# Ribonuclease P Protein Component: A Case Study in Binder Recognition

The target is the ribonuclease P protein component from a Bacillota bacterium.

Target sequence: MKGYETLKKNWEFKETFSKGRSFFNKYFVLYVRPLSTKKGQLKVAFCVGKKLGCAVRRNKIKRQMRHAFLSFENQVKREVAVIVIARGKVEEIDFSLICASLRDLCVKAKLINA

Starting binder sequence: QSIYERAARAILKDPDLFRVFERNADQYLSEENRRRIREALSSDDRVSALAGLFNEFDLSPDEDENLSGFLEALIPAVAFANGDFDIDFD

This is the structural model for those sequences.
Amino acid sequence: MKGYETLKKNWEFKETFSKGRSFFNKYFVLYVRPLSTKKGQLKVAFCVGKKLGCAVRRNKIKRQMRHAFLSFENQVKREVAVIVIARGKVEEIDFSLICASLRDLCVKAKLINA
Amino acid sequence: QSIYERAARAILKDPDLFRVFERNADQYLSEENRRRIREALSSDDRVSALAGLFNEFDLSPDEDENLSGFLEALIPAVAFANGDFDIDFD
């Protein structure tokens, strides 16, 4: 059971890209947009570009990103929509570093208190 | 046709993508590189000029700084608009 909703609607993606603020580190990019709809709402999507590999590899990377995010999602600020994008170098690191790197980026984006 | 030519073309045709492009340029690029972008947007072949700048940013000796971050924030938004990304649906 996860404590966030999946960002699904095409309009929501477009709003998050166009009106959100971006943050990045070596392995990930985040887009973050404030939500004003429901108290406690967190919407998240995980994106992996085709240049990172075949569908099987991309799905594995997305699964790792989801599991990493779940490990700290209760610390994540609510009333936001977040798009998490894997960068090319994510292929070079294991799950432990994926978790640490993604969490560090969430701290940089002020989604998690340091 | 390169990934950067496709990106430039999409950005120039879609106002929402142009906004993403402008916001990331303002946030991460130097005034010099922002000036070069304005020059590219004023050229006779805006697609080729802008794509050339994106390619140069990708090949820069300092590519793992704001230049690479700018591209990796921008290109996924363009790829989404073109249907090129797998989106996670839980």
């Amino acid at each position: 059971m996860k404590g966030y909703e999946t960002l699904k609607k095409n309009w929501e993606f477009k709003e998050t890209f166009s009106k959100g603020r971006s943050f990045f580190n070596k392995y990930f990019v985040l887009y973050v947009r404030p939500l004003s709809t429901k108290k406690g709402q967190l919407k998240v999507a995980f994106c992996v570009g085709k240049k990172l590999g075949c569908a099987v590899r991309r799905n594995k990377i997305k699964r790792q990103m989801r599991h990493a995010f779940l490990s700290f999602e209760n610390q994540v600020k609510r009333e936001v929509a977040v798009i998490v994008i894997a960068r090319g170098k994510v292929e070079e690191i294991d799950f432990s570093l994926i978790c640490a790197s993604l969490r560090d980026l969430c701290v940089k984006a002020k989604l998690i208190n340091a | 046709q390169s990934i950067y030519e496709r990106a430039a073309r999409a950005i120039l045709k879609d106002p929402d993508l142009f906004r993403v492009f402008e916001r990331n340029a303002d946030q991460y690029l130097s005034e010099e590189n922002r000036r070069r972008i304005r020059e590219a947007l004023s050229s006779d072949d805006r697609v080729s000029a802008l794509a050339g700048l994106f390619n140069e940013f990708d090949l820069s000796p300092d590519e793992d700084e704001n230049l690479s971050g700018f591209l990796e924030a921008l290109i996924p938004a363009v790829a989404f608009a073109n249907g090129d990304f797998d989106i996670d649906f839980d």

Every effect described here rests on how a structure prediction model scores the interface, so structures and outcomes alike are computed, not measured.

## P76N

P76 sits on the binder's fifth helix. Replacing it with asparagine is predicted to weaken binding severely, and the starting design remains the running best. The proline rests against the target's I85. With N76, the model no longer settles on a reliable placement for the binder, so there are no new contacts to read. A likely reason is that a polar side chain is a poor partner for isoleucine.

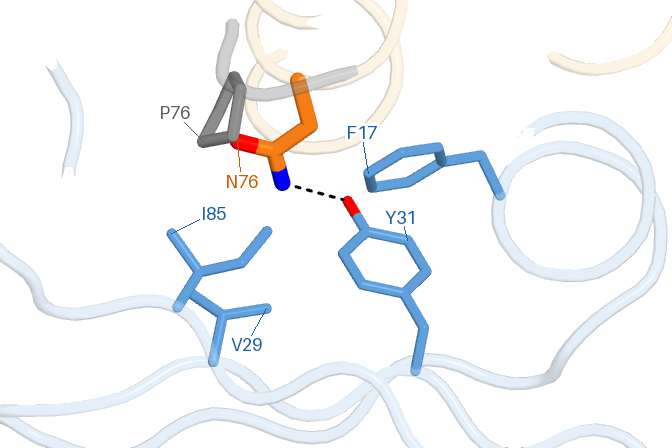
P76N on the binder, with the target's F17, V29, Y31 and I85. These views use one predicted model apiece and draw its polar contacts as dashes; the text follows the consensus of the predictions, so the two can differ.

## G69N

G69, also on the fifth helix, lies near the target's F24 and R87 without engaging either closely. The G69N mutant is predicted to bind more weakly, and the running best stands. Yet N69 gains contacts: it lies against F24 and hydrogen-bonds to R87, while the binder's A73 also reaches F24. The contacts do not explain the loss.

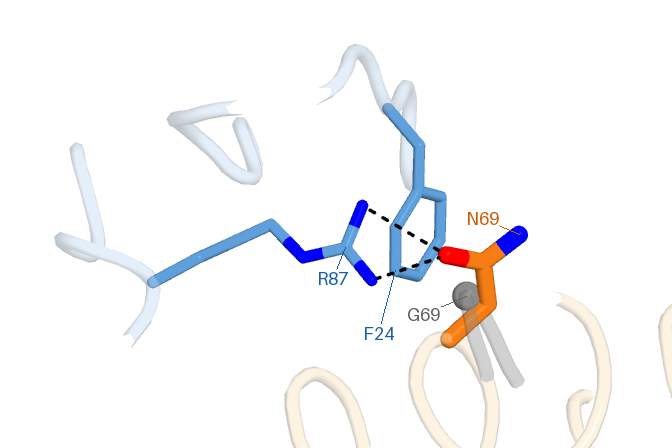
G69N on the binder, with the target's F24 and R87.

## E65Y

E65 is near the outer end of the fifth helix, only loosely associated with the target's F24. Its replacement by tyrosine is expected to make almost no difference, so it is not carried forward. Y65 lies against the target's K26, and its backbone hydrogen-bonds to R87. These contacts seem to bring no net benefit.

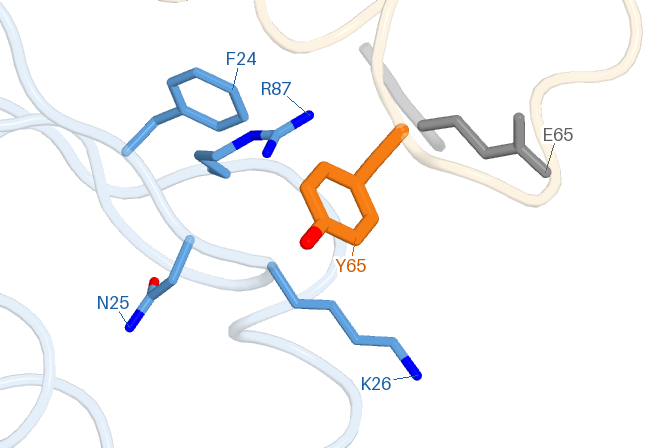
E65Y, with the old binder laid onto the new pose, and the target's F24, N25, K26 and R87.

## D16Y, Y28R, S68G and A77E

This mutant changes two positions on the second helix, D16 and Y28, and two on the fifth, S68 and A77. It is predicted to bind far more weakly, and the running best is unchanged. Before the edits, Y28 hydrogen-bonds to the backbone of the target's S22 and covers F24, S68 hydrogen-bonds to R87, and A77 rests on F17. Afterwards the binder has no dependable predicted placement. Putting the charge of E77 against F17 may contribute, but the four replacements cannot be separated.

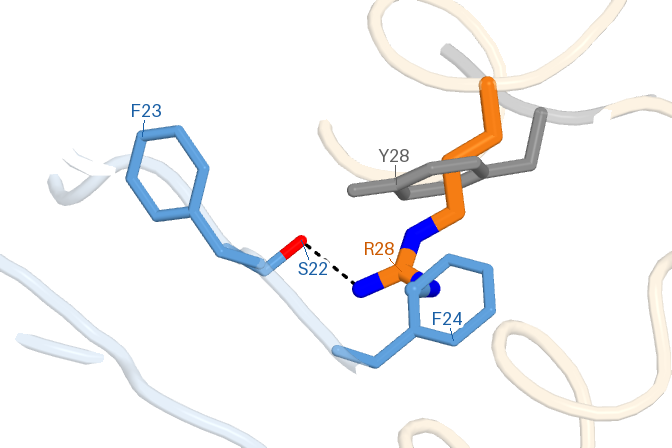
Y28R on the binder, with the target's S22, F23 and F24.

## D16Q, N66Y, G69A and E72I

Here D16 on the second helix changes along with N66, G69 and E72 on the fifth. A predicted loss follows, and none of the four is kept. Q16 touches the target's K14 and hydrogen-bonds to E15, and A69 meets F24, but Y66 finds no lasting partner. I72 still lies against R87 but cannot form the salt bridge that E72 makes. That missing charge pair plausibly costs something, though its share is unknown.

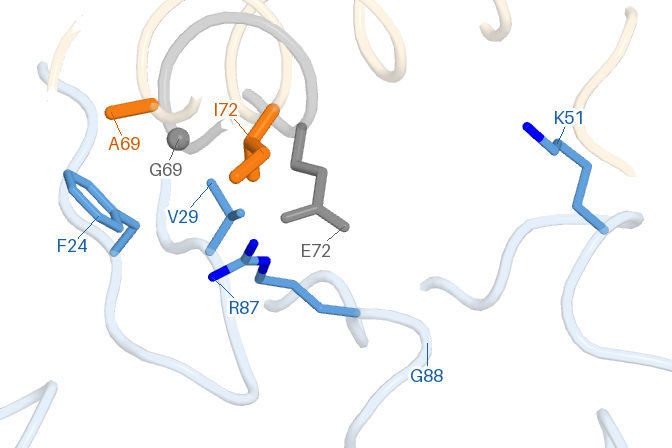
E72I and G69A on the binder, with the target's F24, V29, K51, R87 and G88.

## R23Y, P76G, F80H and F85K

This set spans the second helix (R23), the fifth (P76 and F80) and the binder's short strand (F85). The mutant is predicted to bind more weakly and is set aside. Y23 exchanges hydrogen bonds to the backbone of the target's S18 and G20 for one to that of S22. G76 largely gives up I85, while H80 keeps F80's neighbors, N10, F13 and F17. K85 loses the contact with C47, leaving a hydrogen bond from its own backbone to K50. Less nonpolar surface may be part of the cause, but no single edit can be blamed.

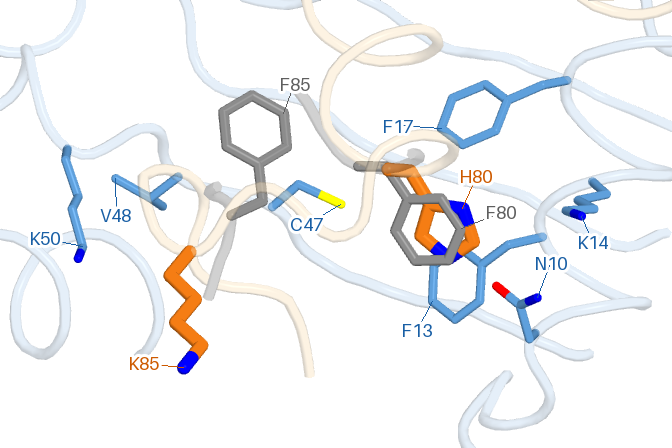
F80H and F85K on the binder, with the target's N10, F13, K14, F17, C47, V48 and K50.

## D84E

D84 lies in the loop before the binder's strand, at the edge of the target's K50. Lengthening it to glutamate is predicted to leave binding essentially level, and the running best stays. E84 remains just as loosely placed near K50. Since the charge is the same, a small effect is unsurprising.

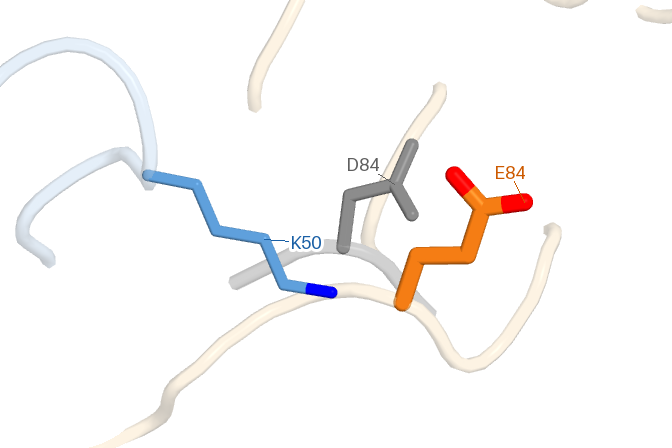
D84E on the binder, with the target's K50.

## D16W

Position 16, on the second helix, now receives a tryptophan by itself. The mutant is predicted to bind more tightly and becomes the running best, so W16 is carried forward. D16 has only passing contact with the target's K14 and S18, whereas W16 lies against K14 and F17. The large aromatic surface probably suits F17 better than a small charged group does. The gain comes even though S68 loses its hydrogen bond to R87.

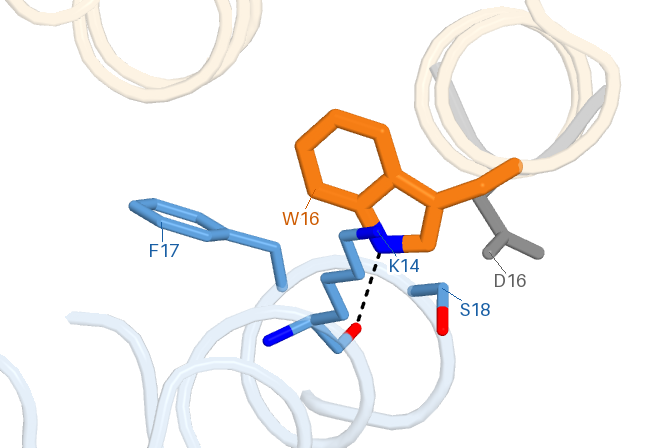
D16W on the binder, with the target's K14, F17 and S18.

## V20F

V20 is one helical turn on from W16 and meets the target's F17 and S18. The larger F20 is expected to hurt badly, and valine stays. F20 holds on to F17 and reaches Y31, but S18 is no longer among its partners, and nearby R23 loses its contacts with K19. The bulkier ring may disturb a close fit here.

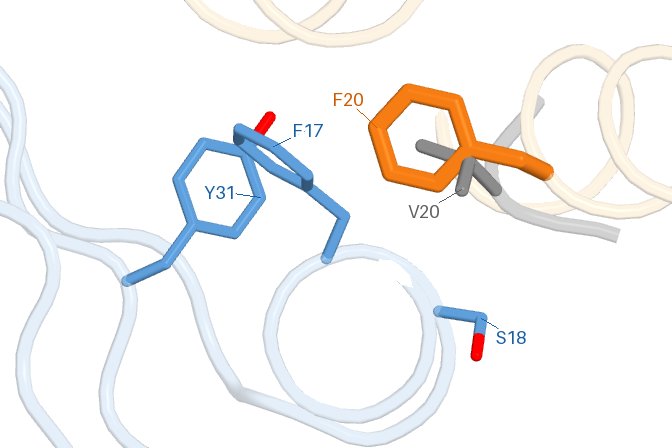
V20F on the binder, with the target's F17, S18 and Y31.

## R23N

R23 follows on the same helix, hydrogen-bonding to the backbone of the target's S18, K19 and G20 and lying along K19. Replacing it with asparagine brings a predicted gain, and N23 joins W16 in the running best. N23 keeps only the hydrogen bond to the backbone of G20. Fewer contacts but a better outcome may reflect the removal of a positive charge beside K19.

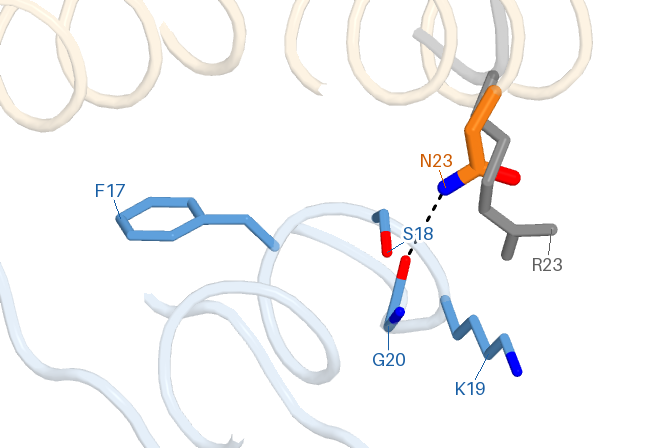
R23N on the binder, with the target's F17, S18, K19 and G20.

## D90N

D90 is the binder's last residue, in a loop beside the target's K8. The D90N mutant is predicted to bind more weakly, so the aspartate remains. N90 has only slight contact with K2, T6 and R66. Losing a negative charge near basic residues is a reasonable explanation.

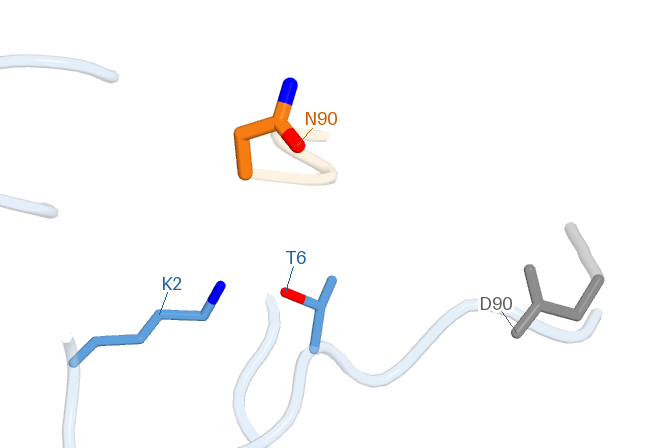
D90N, with the old binder laid onto the new pose, and the target's K2 and T6.

## Q27E, Y28F, E65R and D90E

Two replacements fall on the second helix, one on the fifth and one at the binder's end. Together they are predicted to weaken binding severely, and the running best holds. E27 swaps a hydrogen bond to the backbone of the target's S22 for a salt bridge with R21, and E90 pairs with K2. F28 still covers F24 but has lost tyrosine's hydrogen bonds to S22; R65 stays against F24. The lost polar contacts at S22 may matter, though the edits are not isolated.

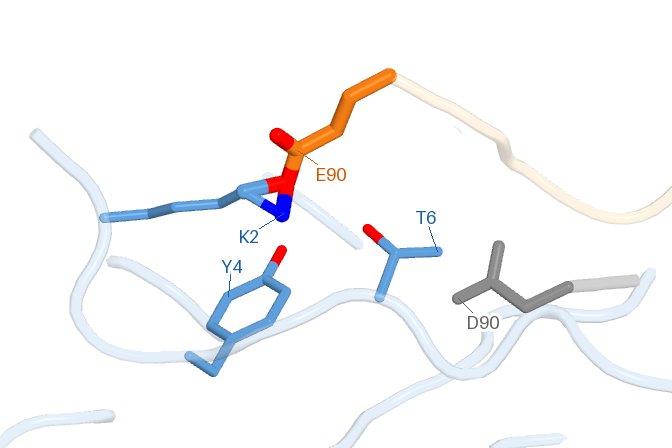
D90E, with the old binder laid onto the new pose, and the target's K2, Y4 and T6.

## E72D, F85L, D88N and F89P

This mutant alters E72 on the fifth helix, F85 on the strand, and D88 and F89 in the final loop. It is predicted to bind more tightly, and all four replacements enter the running best. D72 keeps the salt bridge with the target's R87, while L85 narrows F85's contacts to C47. N88 changes most: it hydrogen-bonds to the backbone of L7 and F46 and touches T6 and A45. P89 leaves K9, N10 and F13 for K62 and R66. The new polar contacts at N88 are a plausible source of the gain, but the credit belongs to the set.

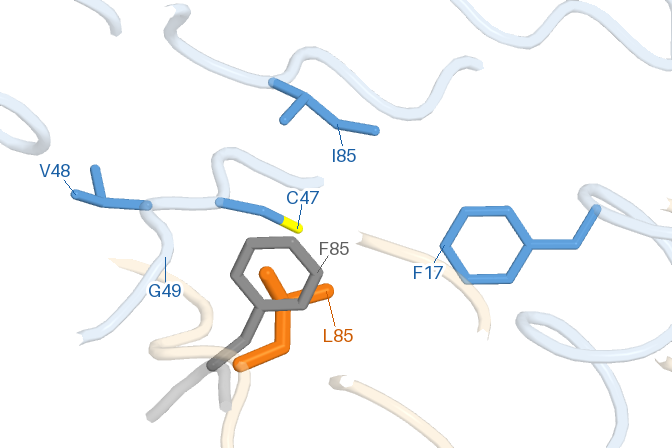
F85L on the binder, with the target's F17, C47, V48, G49 and I85.

## Y28K

Y28, on the second helix, hydrogen-bonds to the target's S22, both side chain and backbone, and lies against F24. Lysine alone at this position gives a predicted loss, and tyrosine is retained. K28 preserves the S22 hydrogen bonds but loses F24. The missing aromatic contact is the likeliest reason.

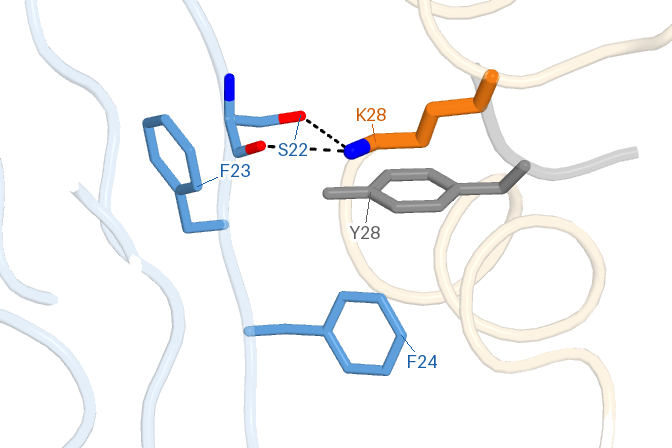
Y28K on the binder, with the target's S22, F23 and F24.

## W16R, R19Y, A73E and L85W

Here the edits fall on the second helix (W16 and R19), the fifth (A73) and the strand (L85). The mutant is predicted to bind far more weakly, and the running best is kept. It gives up W16's contacts with the target's K14, F17 and S18, and A73's with Y31, without a trustworthy new pose to replace them. R16 would bring a positive charge towards K14, a probable handicap, but the other three edits may be equally responsible.

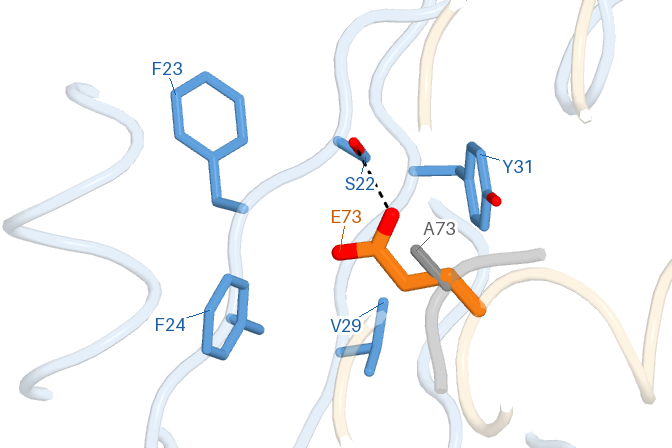
A73E on the binder, with the target's S22, F23, F24, V29 and Y31.

## V20I, A73S, F80L and L85V

These four replacements are conservative in size, yet a large predicted loss results and none is adopted. I20 still meets the target's F17 and S18. S73 keeps its backbone hydrogen bond to Y31 but not the side-chain contact, L80 loses N10, and V85 has no stable partner. W16 also comes away from F17. Several small losses of nonpolar contact may add up, though their shares are unknown.

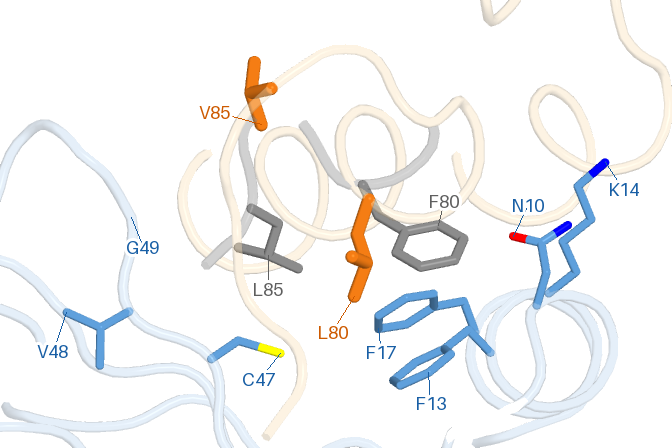
F80L and L85V on the binder, with the target's N10, F13, K14, F17, C47, V48 and G49.

## Y28L, G69A, L74A and N88D

This mutant edits the second helix once, the fifth twice and the final loop once. It is predicted to bind more weakly, leaving the running best as it is. L28 still covers the target's F24 but loses the hydrogen bonds to S22. A69 adds a contact with F24, and A74 stays at the margin of Y31. D88 gains a salt bridge with R66 but loses the side-chain hydrogen bonds to L7 and F46. Lost polar contacts may explain the result, without showing which edit dominates.

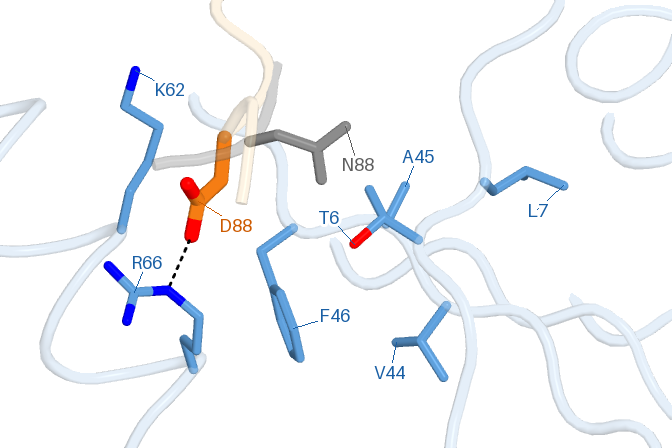
N88D on the binder, with the target's T6, L7, V44, A45, F46, K62 and R66.

## N24L, P61A, F80Y and N88D

N88D returns with three different partners: N24L on the second helix, P61A in a loop away from the target, and F80Y on the fifth helix. The prediction is close to a tie, so the running best does not change. L24 gives up hydrogen bonds to the target's S22 and Y31 but lies against Y31. Y80 keeps F13 and F17 and hydrogen-bonds to N10, and D88 again pairs with R66. Gains and losses may roughly cancel.

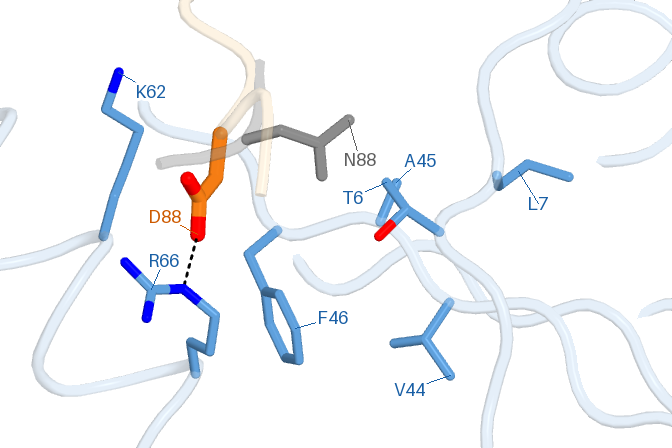
N88D in the mutant with N24L, P61A and F80Y, with the target's T6, L7, V44, A45, F46, K62 and R66.

## S68V, A73M, D84E and P89V

The edits fall on the fifth helix (S68 and A73) and in the loops either side of the strand (D84 and P89). This mutant is expected to bind far more weakly, and the running best stands. V68 cannot make S68's hydrogen bond to the target's R87. M73 reaches S22, F24 and V29, E84 gains a backbone pairing with K50, and V89 keeps only K62. Losing a polar partner for R87 may hurt, but the combination hides each edit's effect.

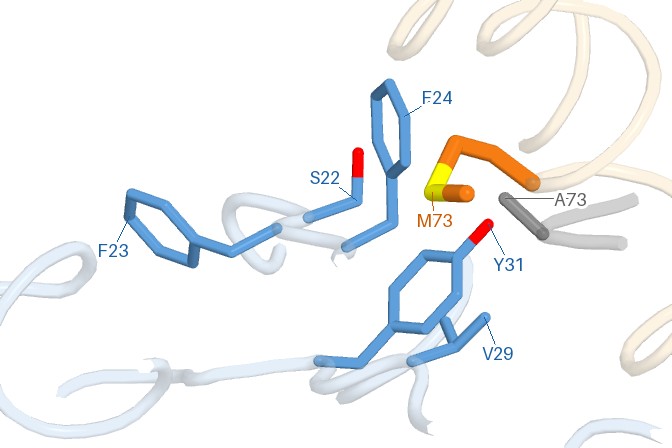
A73M on the binder, with the target's S22, F23, F24, V29 and Y31.

## The final design

The overall best is the mutant carrying D16W, R23N, E72D, F85L, D88N and F89P, predicted to bind far more tightly than the starting design.

Final binder sequence: QSIYERAARAILKDPWLFRVFENNADQYLSEENRRRIREALSSDDRVSALAGLFNEFDLSPDEDENLSGFLDALIPAVAFANGDLDINPD

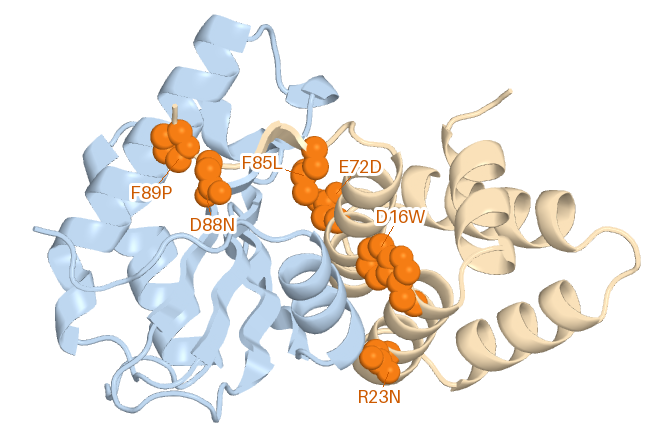
The whole final complex, with the target in pale blue, the binder in pale orange, and the side chains that differ from the start as orange spheres.

## What this target wants from a binder

The predictions favor a nonpolar patch on the second and fifth helices, set against the target's F17, F13, Y31 and I85. Tryptophan at 16 is the clearest gain, while valine at 20 and proline at 76 are best left alone. At 80 an aromatic side chain looks suitable: tyrosine appears in a near-tie, whereas histidine and leucine appear only in weaker combinations. Small alanine at 73 is also the safer choice, since every alternative comes in a much weaker mutant, though never alone.

Around S22 and F24, position 28 seems to need both an aromatic face and hydrogen-bonding ability, which tyrosine supplies. Lysine alone is worse there, and the other substitutes fare badly in company. Asparagine at 23 is favored over arginine beside K19.

Towards R87 and the lysines near the binder's end, negative charge is useful: an acid at 72, and aspartate at 90. Asparagine at 88 belongs to a successful set, but its advantage over aspartate is unproven. Leucine at 85 comes from that same set, so its own contribution is equally uncertain.

What to avoid is added positive charge facing this basic surface, polar groups against I85, and extra bulk at 20. New contacts are no guarantee either, as G69N shows.